# Nanobody design review: a YlxR family protein

The surface this nanobody covers is made of loops, with parts of helices and strands around them. It belongs to a YlxR family protein from a Deltaproteobacteria bacterium.

Target sequence: MSKSLQLRTCLGCGQRAPQPELVRLAAMPDGAIAADWRHRQPGRGGYLHQERSCWERFAARKGPVRSLQRSMSRAERQLLVARLRADSEL

Starting nanobody sequence: QVQLQESGGGLVQAGGSLRLSCVASGRSFSFIRAVWFRQAPGKERKFVAAIEDGETYYAESVKGRFTISRDNAKNTVHLQMNSLKPEDTAVYYCHSPSSDENRLYWGKGTQVTVSS

Backbone model:
């Protein structure tokens, strides 16, 4: 029986979606924000659709990311998106 | 090295059915979470269905028509696609995170074409 939609808001487009549609972003042990593909990192997560348009929208912003309880500069967002693109090209 | 391989695609008339499989091979691998995406020509990849910890999730456009399942003994994930429509035409990809590293694996895709 399928049950329990855990909806998260995409940081790019602002739409709500079930968590498996989205890539989870979390703080890694070194403090950097990165994709948490295994869903192993503790704490609050941010979420993005696995779509380049949502990544571009996110990377065009700067400042607070409330779901991650910290700010991310445009440069940090651009670096994250570059890594997401690299992960998706194989 | 882990490889994911999709199979079961093909050409089918609207209203028909197909069953896709995603098989993992290589070193020891277990599906923690398996996700199907599809990509129509000229469009971005879109979520279709996922299975994680026995829970299943579906895009609204496929609910009631598609069923995702997992066969742990054969390390295989299936997507049963019923009542197919021309708008289901796409390359279907499965992906899964690694069971022991923070990395993602994608299959090469299998083509599904639904004629009207």
């Amino acid at each position: 029986m399928s049950k329990s939609l855990q909806l998260r808001t995409c940081l790019g487009c602002g739409q709500r979606a079930p968590q498996p549609e989205l890539v989870r972003l979390a703080a890694m042990p070194d403090g950097a924000i990165a994709a948490d593909w295994r869903h192993r990192q503790p704490g609050r997560g941010g979420y993005l659709h696995q779509e380049r348009s949502c990544w571009e929208r996110f990377a065009a912003r700067k400042g607070p990311v409330r779901s991650l309880q910290r700010s991310m500069s445009r440069a940090e967002r651009q670096l994250l998106v570059a890594r997401l693109r690299a992960d998706s090209e194989l | 090295q882990v490889q994911l391989q999709e199979s079961g695609g093909g050409l089918v008339q609207a209203g028909g059915s197909l069953r896709l499989s995603c098989v993992a091979s290589g070193r020891s691998f277990s599906f923690i979470r398996a996700v199907w995406f599809r990509q129509a020509p000229g469009k971005e990849r879109k979520f279709v269905a996922a299975i994680e910890d026995g829970e299943t999730y579906y895009a609204e456009s496929v609910k009631g028509r598609f069923t995702i399942s997992r066969d742990n003994a054969k390390n295989t994930v299936h997507l049963q696609m019923n009542s197919l429509k021309p708008e289901d035409t796409a390359v279907y990809y499965c992906h899964s995170p690694s069971s022991d590293e923070n990395r993602l694996y994608w299959g090469k895709g299998t083509q599904v074409t639904v004629s009207s």

Residues are numbered sequentially along each chain, not by an antibody scheme. In the starting model, the binder's CDR1 and CDR3 meet the target loop carrying W37, R38 and H39. CDR2 lies against the target's N-terminal tail and P20, while the framework covers target P20, E21 and the stretch from Q50 to S53.

Every structure and every shift in binding described here is a computed prediction, and none has been measured. Each design is made from, and compared with, the best one so far, called the parent.

## 1. P97→H

The CDR3 change P97→H is predicted to be damaging. The proline rests against target W37 and R38, whereas histidine only grazes R38. Binder R33 also loses its hold on target W37 and H39, and new contacts with target P18, E21 and Q50 do not compensate. The larger side chain may unseat the target loop. The starting design remains the parent.

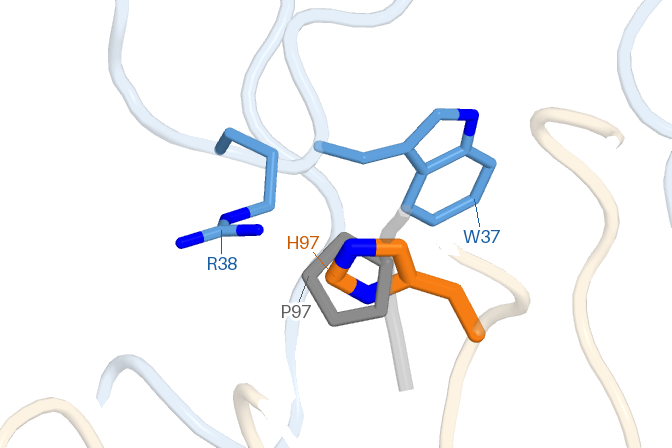
P97→H beside target W37 and R38, with the old side chain in gray, the new one in orange and target residues in blue. Here and below, any dashes link polar atoms that lie close in one sampled model; only those that persist from model to model count as bonds in the text.

## 2. A34→T + S99→E

A34→T in CDR1 with S99→E in CDR3 is predicted to be tolerated, without gain, and neither is kept. Binder position 34 has no lasting contact either way. Position 99 hydrogen-bonds to target R38 through its own backbone, which glutamate can do as well as serine. Nearby, target R38 gains packing from binder I32 and loses a backbone bond from binder S98.

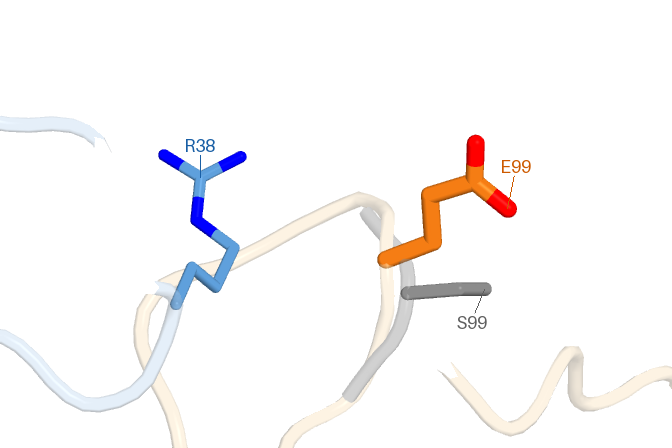
S99→E next to target R38.

## 3. N102→S

For N102→S in CDR3, the predicted effect is negative, and the parent stands. Asparagine hydrogen-bonds to the target backbone at A35 and W37. The shorter serine makes neither bond and merely brushes target D87. Although some contacts form elsewhere, binder R33 again lets go of target W37 and H39, suggesting that N102 helps position the loop for it.

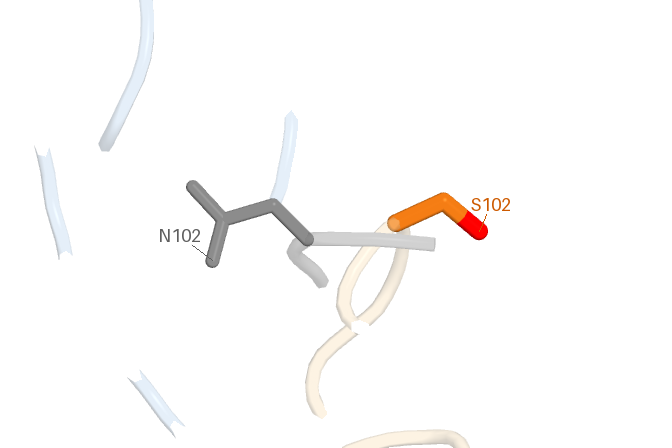
N102→S with the old binder overlaid on the new pose and no target residue near enough to draw.

## 4. V35→P + Y57→R

Combining V35→P in CDR1 with Y57→R in CDR2 is predicted to be damaging. In the parent, V35 lightly touches target P20, and Y57 lies against target L5 and P20. The new design cannot be placed reliably on the target, so its contacts are unknown. Proline could distort the binder's backbone, or arginine could suit the nonpolar patch poorly. Both are dropped.

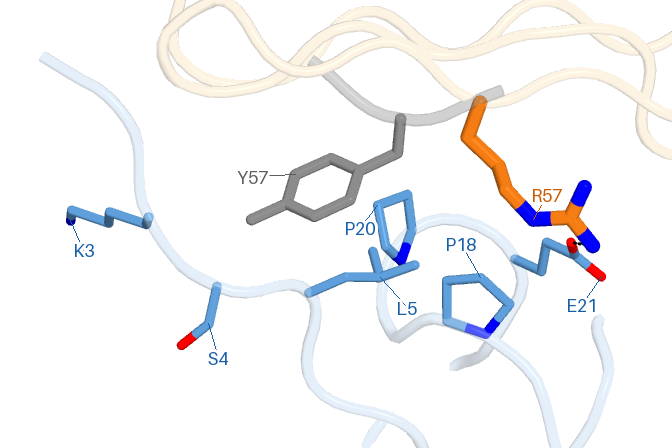
Y57→R among target residues including L5, P18 and P20.

## 5. R33→Q

R33→Q in CDR1 has a strongly negative predicted effect and is discarded. Arginine hydrogen-bonds to the backbone of target W37, and both bonds to and leans on target H39. With glutamine, no dependable binding arrangement emerges. Glutamine can donate hydrogen bonds too, so this single change suggests that the loop needs arginine's reach, charge or flat guanidinium group.

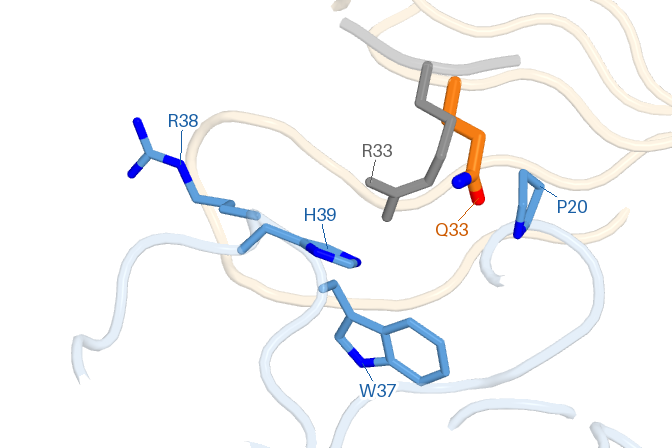
R33→Q with target P20, W37, R38 and H39.

## 6. S98→D + N102→W

The CDR3 pair S98→D + N102→W is predicted to be severely damaging. The parent bonds to target R38 through the S98 backbone, and to target A35 and W37 through N102. The new complex is too uncertain to read. Bulky tryptophan is unlikely to reproduce the amide's bonds, but the aspartate may contribute to the loss too. The parent is unchanged.

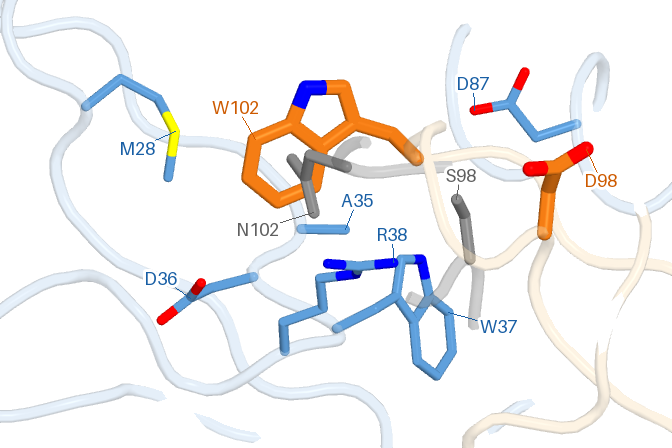
S98→D + N102→W with target M28, A35 through R38, and D87.

## 7. Y57→D + P97→I

With Y57→D in CDR2 and P97→I in CDR3, the predicted effect is strongly negative, and neither is retained. Two packing sites change at once: the tyrosine's on target L5 and P20, and the proline's on target W37 and R38. No trustworthy placement results. A charge on the nonpolar patch and a branched side chain against the loop are both plausible causes.

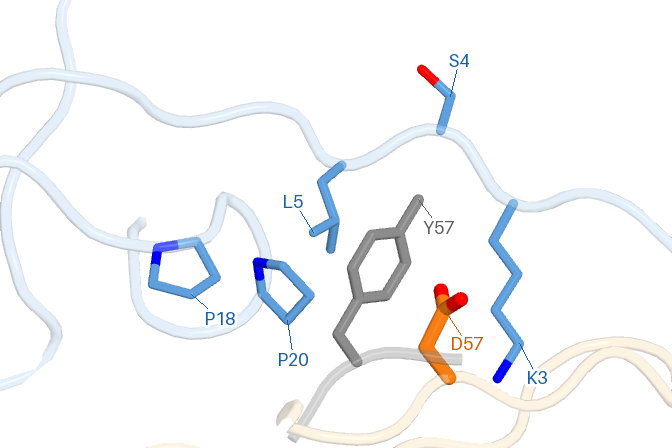
Y57→D near target K3, S4, L5, P18 and P20.

## 8. H95→N

H95→N, at the base of CDR3, is predicted to be advantageous. Histidine and asparagine each make only glancing contact with target Q50, and nothing is gained or lost elsewhere. The smaller polar side chain may fit more easily here, but the contacts do not explain the improvement. This design becomes the parent.

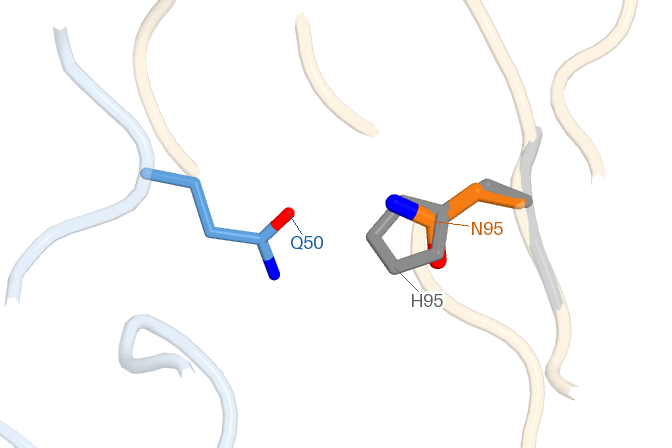
H95→N beside target Q50.

## 9. S99→A

S99→A in CDR3 is predicted to be neutral, so the parent keeps serine. The backbone hydrogen bond to target R38 survives removal of the hydroxyl, although binder P97 stops packing against that arginine. As in design 2, the side chain at position 99 appears to matter little.

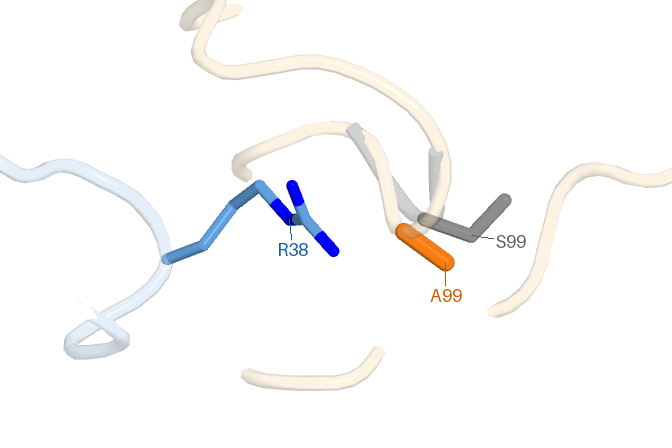
S99→A alongside target R38.

## 10. Y57→L + N102→S

Y57→L in CDR2 with N102→S in CDR3 is predicted to be tolerated, but does not replace the parent. Leucine keeps the tyrosine's contacts with target L5 and P20 and adds S4, while serine again gives up the bonds to target A35 and W37. The framework contacts shift too: binder F37 moves from target Q50 to E21, binder F47 reaches target L5, and binder E44 loses its bonds to the target backbone.

Since N102→S alone is predicted to be damaging in design 3, extra nonpolar packing may offset it here. However, this parent also carries N95, so leucine cannot take sole credit.

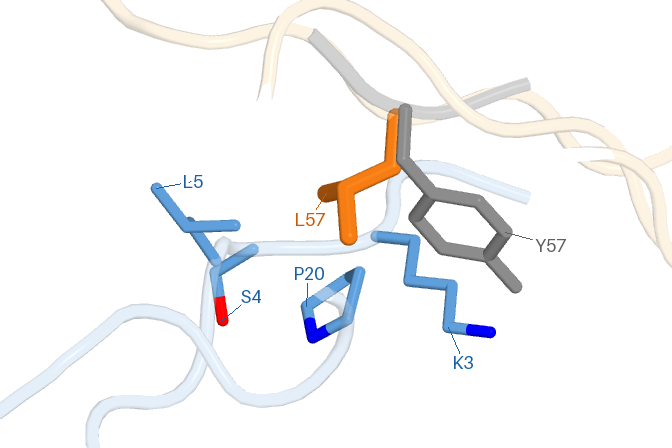
Y57→L with target K3, S4, L5 and P20, the old binder overlaid on the new pose.

## 11. R103→Q + L104→P

The predicted effect of R103→Q + L104→P in CDR3 is positive, and both pass into the parent. Position 103 skims target W37 before and after. Proline at 104 preserves the leucine's packing against W37 and extends it to target D87. Its ring may also stiffen the end of CDR3, though this design does not separate the two changes.

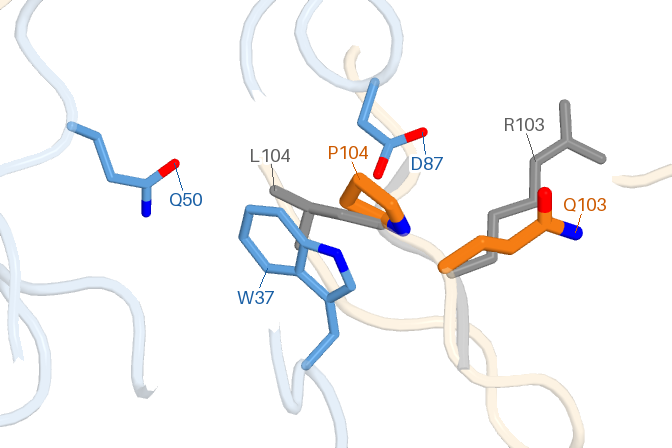
R103→Q + L104→P with target W37, Q50 and D87.

## 12. E52→D + Q103→R

E52→D in CDR2 with the CDR3 reversal Q103→R leaves predicted binding about the same, and the parent stays. The shorter acid loses a faint contact with target H39, position 103 still just skims target W37, and binder W106 picks up target L90. Restoring arginine at no apparent cost points toward P104 as the source of the preceding gain, provided E52→D is not masking a loss.

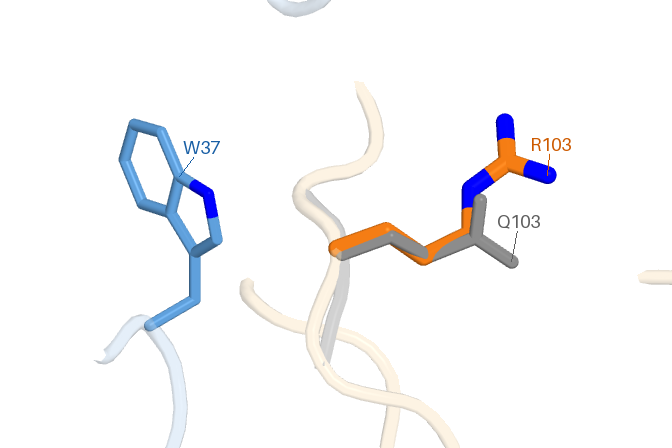
Q103→R next to target W37.

## 13. S99→P + D100→F

Together, the CDR3 changes S99→P + D100→F are predicted to be advantageous and are carried forward. Proline keeps the backbone hydrogen bond to target R38, as its carbonyl can still accept one. Phenylalanine, like the aspartate before it, hardly meets R38. These contacts leave the gain unexplained; a stiffer loop or the exchange of a charge for an aromatic ring could each contribute.

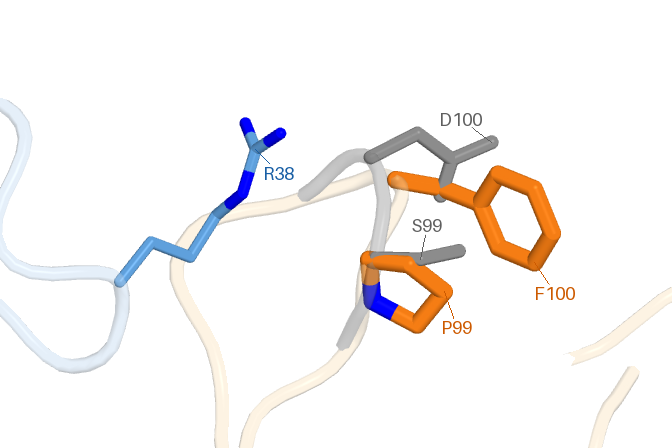
S99→P + D100→F beside target R38.

## 14. E55→L

E55→L in CDR2 is predicted to be tolerated, with no benefit, and is not adopted. In this parent, glutamate only grazes target M1. Leucine settles against target K3, and binder W106 gains a hydrogen bond to the backbone of target D87. Extra contact with the target's tail may be worth little because chain ends are often mobile.

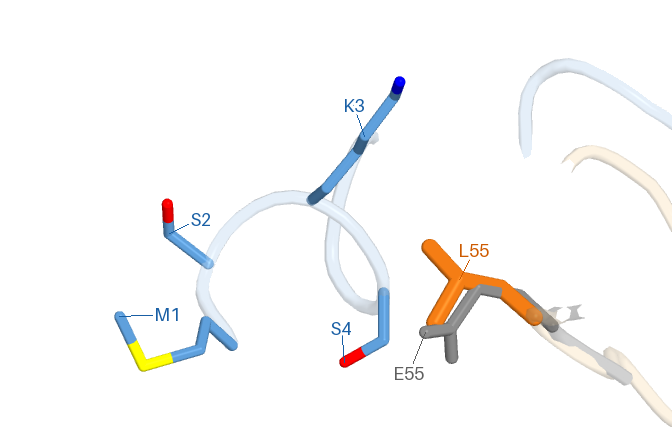
E55→L with target M1, S2, K3 and S4.

## 15. E55→R + P97→K

Pairing E55→R in CDR2 with P97→K in CDR3 is predicted to be highly damaging. Arginine engages the tail more than glutamate does, bonding to the backbone of target S2 and lying against K3 and S4. Lysine, however, trades the proline's packing for marginal contact with target W37 and H39, and binder R33 loses its grip on both.

The resemblance to design 1 makes position 97 the likelier cause, though it is not isolated here. Neither change is kept.

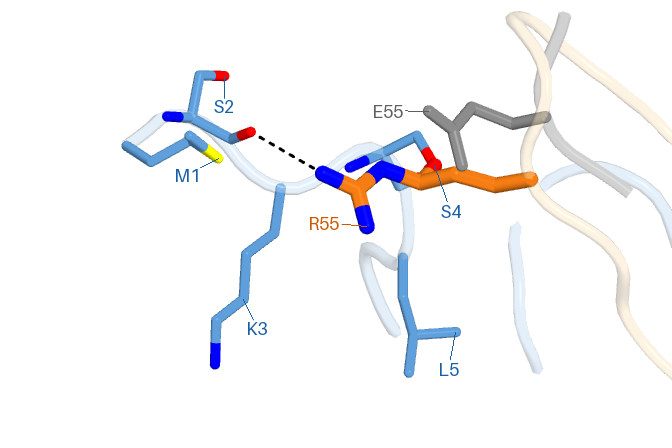
E55→R along target residues M1 through L5.

## 16. N95→H + P99→E

For N95→H + P99→E in CDR3, the predicted effect is neutral, leaving the parent in place. Unlike asparagine, or the histidine of the starting design, H95 now packs against target W37 and hydrogen-bonds to target Q50, perhaps because CDR3 has changed around it. Glutamate keeps the backbone bond to target R38, while binder P97 loses its packing there. The two changes may each matter little, or they may cancel.

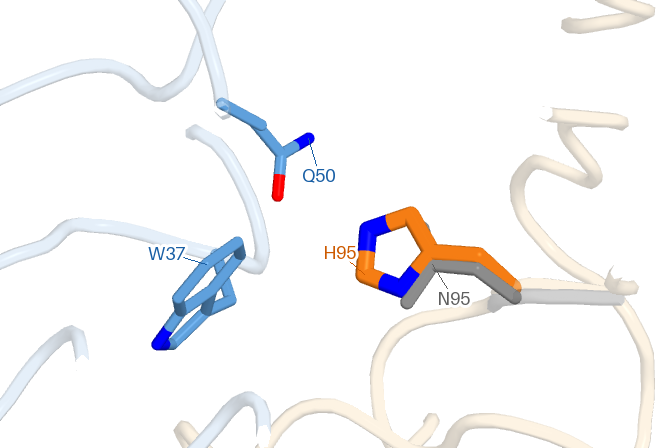
N95→H with target W37 and Q50.

## 17. E55→Y + N95→H

E55→Y in CDR2 with N95→H in CDR3 has a positive predicted effect and gives a new parent. Tyrosine brushes target M1 and S2, little more than glutamate does. Histidine again engages target W37 and Q50, and binder P97 again loses its packing against target R38. Histidine supplies the clearer new contacts, but design 16 has them without a gain, so the benefit may depend on adding Y55 or keeping P99.

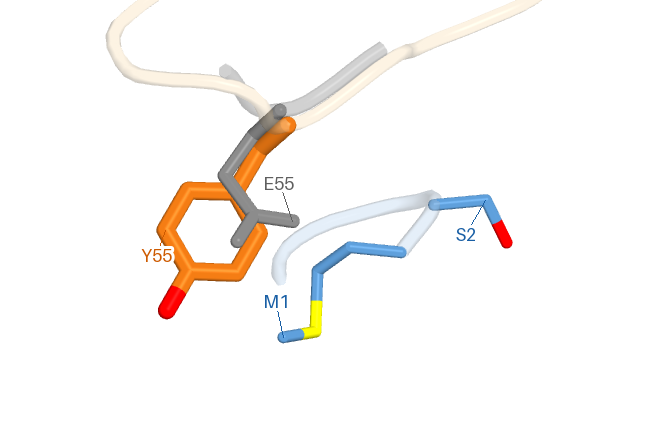
E55→Y near target M1 and S2.

## 18. S98→R

S98→R in CDR3 is predicted to be strongly damaging and is rejected. Both side chains sit at the fringe of target R38, and the only contact lost is the hydrogen bond from binder H95 to target Q50. That hardly accounts for so large a drop. Repulsion from R38 or a disturbed CDR3 shape might add to it.

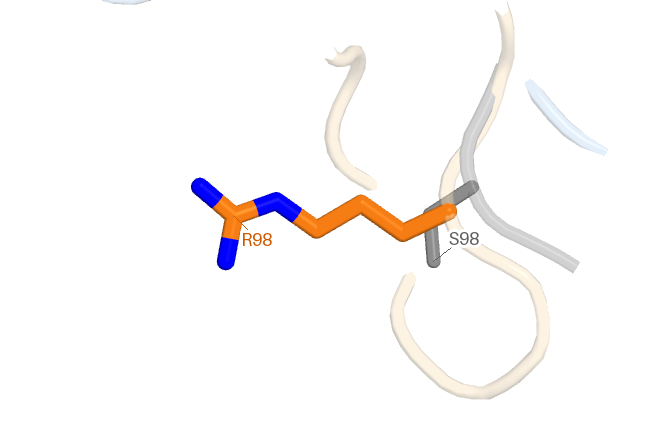
S98→R, with no target residue close enough to be drawn.

## The resulting binder

Design 17 is the best overall, with a confidently modelled interface and far better predicted binding than the start. Its net changes are E55→Y + S99→P + D100→F + R103→Q + L104→P, position 95 having returned to histidine.

Final sequence: QVQLQESGGGLVQAGGSLRLSCVASGRSFSFIRAVWFRQAPGKERKFVAAIEDGYTYYAESVKGRFTISRDNAKNTVHLQMNSLKPEDTAVYYCHSPSPFENQPYWGKGTQVTVSS

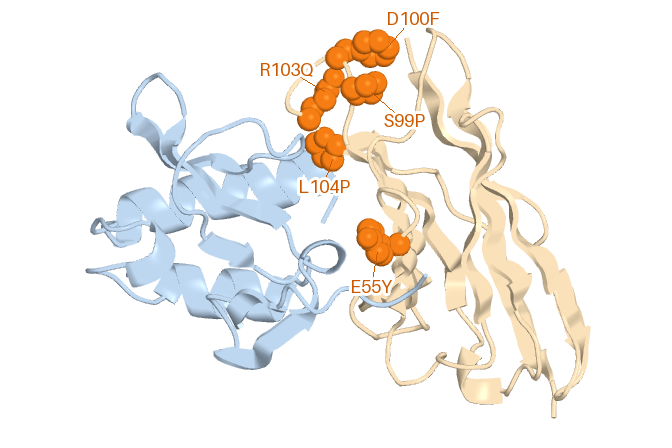
The final complex, with the target in pale blue, the binder in pale orange and side chains that differ from the start as orange spheres.

## What this target wants from a binder

Above all, the predictions favor a close fit to the target segment from A35 to H39. On the binder, that means arginine at 33 and preferably asparagine at 102 for hydrogen bonds, with compact prolines at 97 and probably 104 against target W37. Binder position 95 takes a polar residue, asparagine or histidine depending on its surroundings. Position 99 bonds through its backbone and accepts varied side chains, with proline favored in combination with F100.

Around this core, the models favor an aromatic or aliphatic residue at binder 57, against target P20. Binder 55 accepts glutamate, leucine or tyrosine, and more contact with the tail does not in itself improve predicted binding. In the framework, F37 and F47 rest on target Q50 and E21, E44 hydrogen-bonds to target R52 and S53, and K46 forms a salt bridge with target E51. These positions are never varied, so their importance is untested.

The predictions argue against replacing binder R33, putting larger side chains at 97 or placing arginine at 98. Charged residues at 57, proline at 35, aspartate at 98 and tryptophan at 102 also warrant caution, although each appears only as half of a pair predicted to be damaging.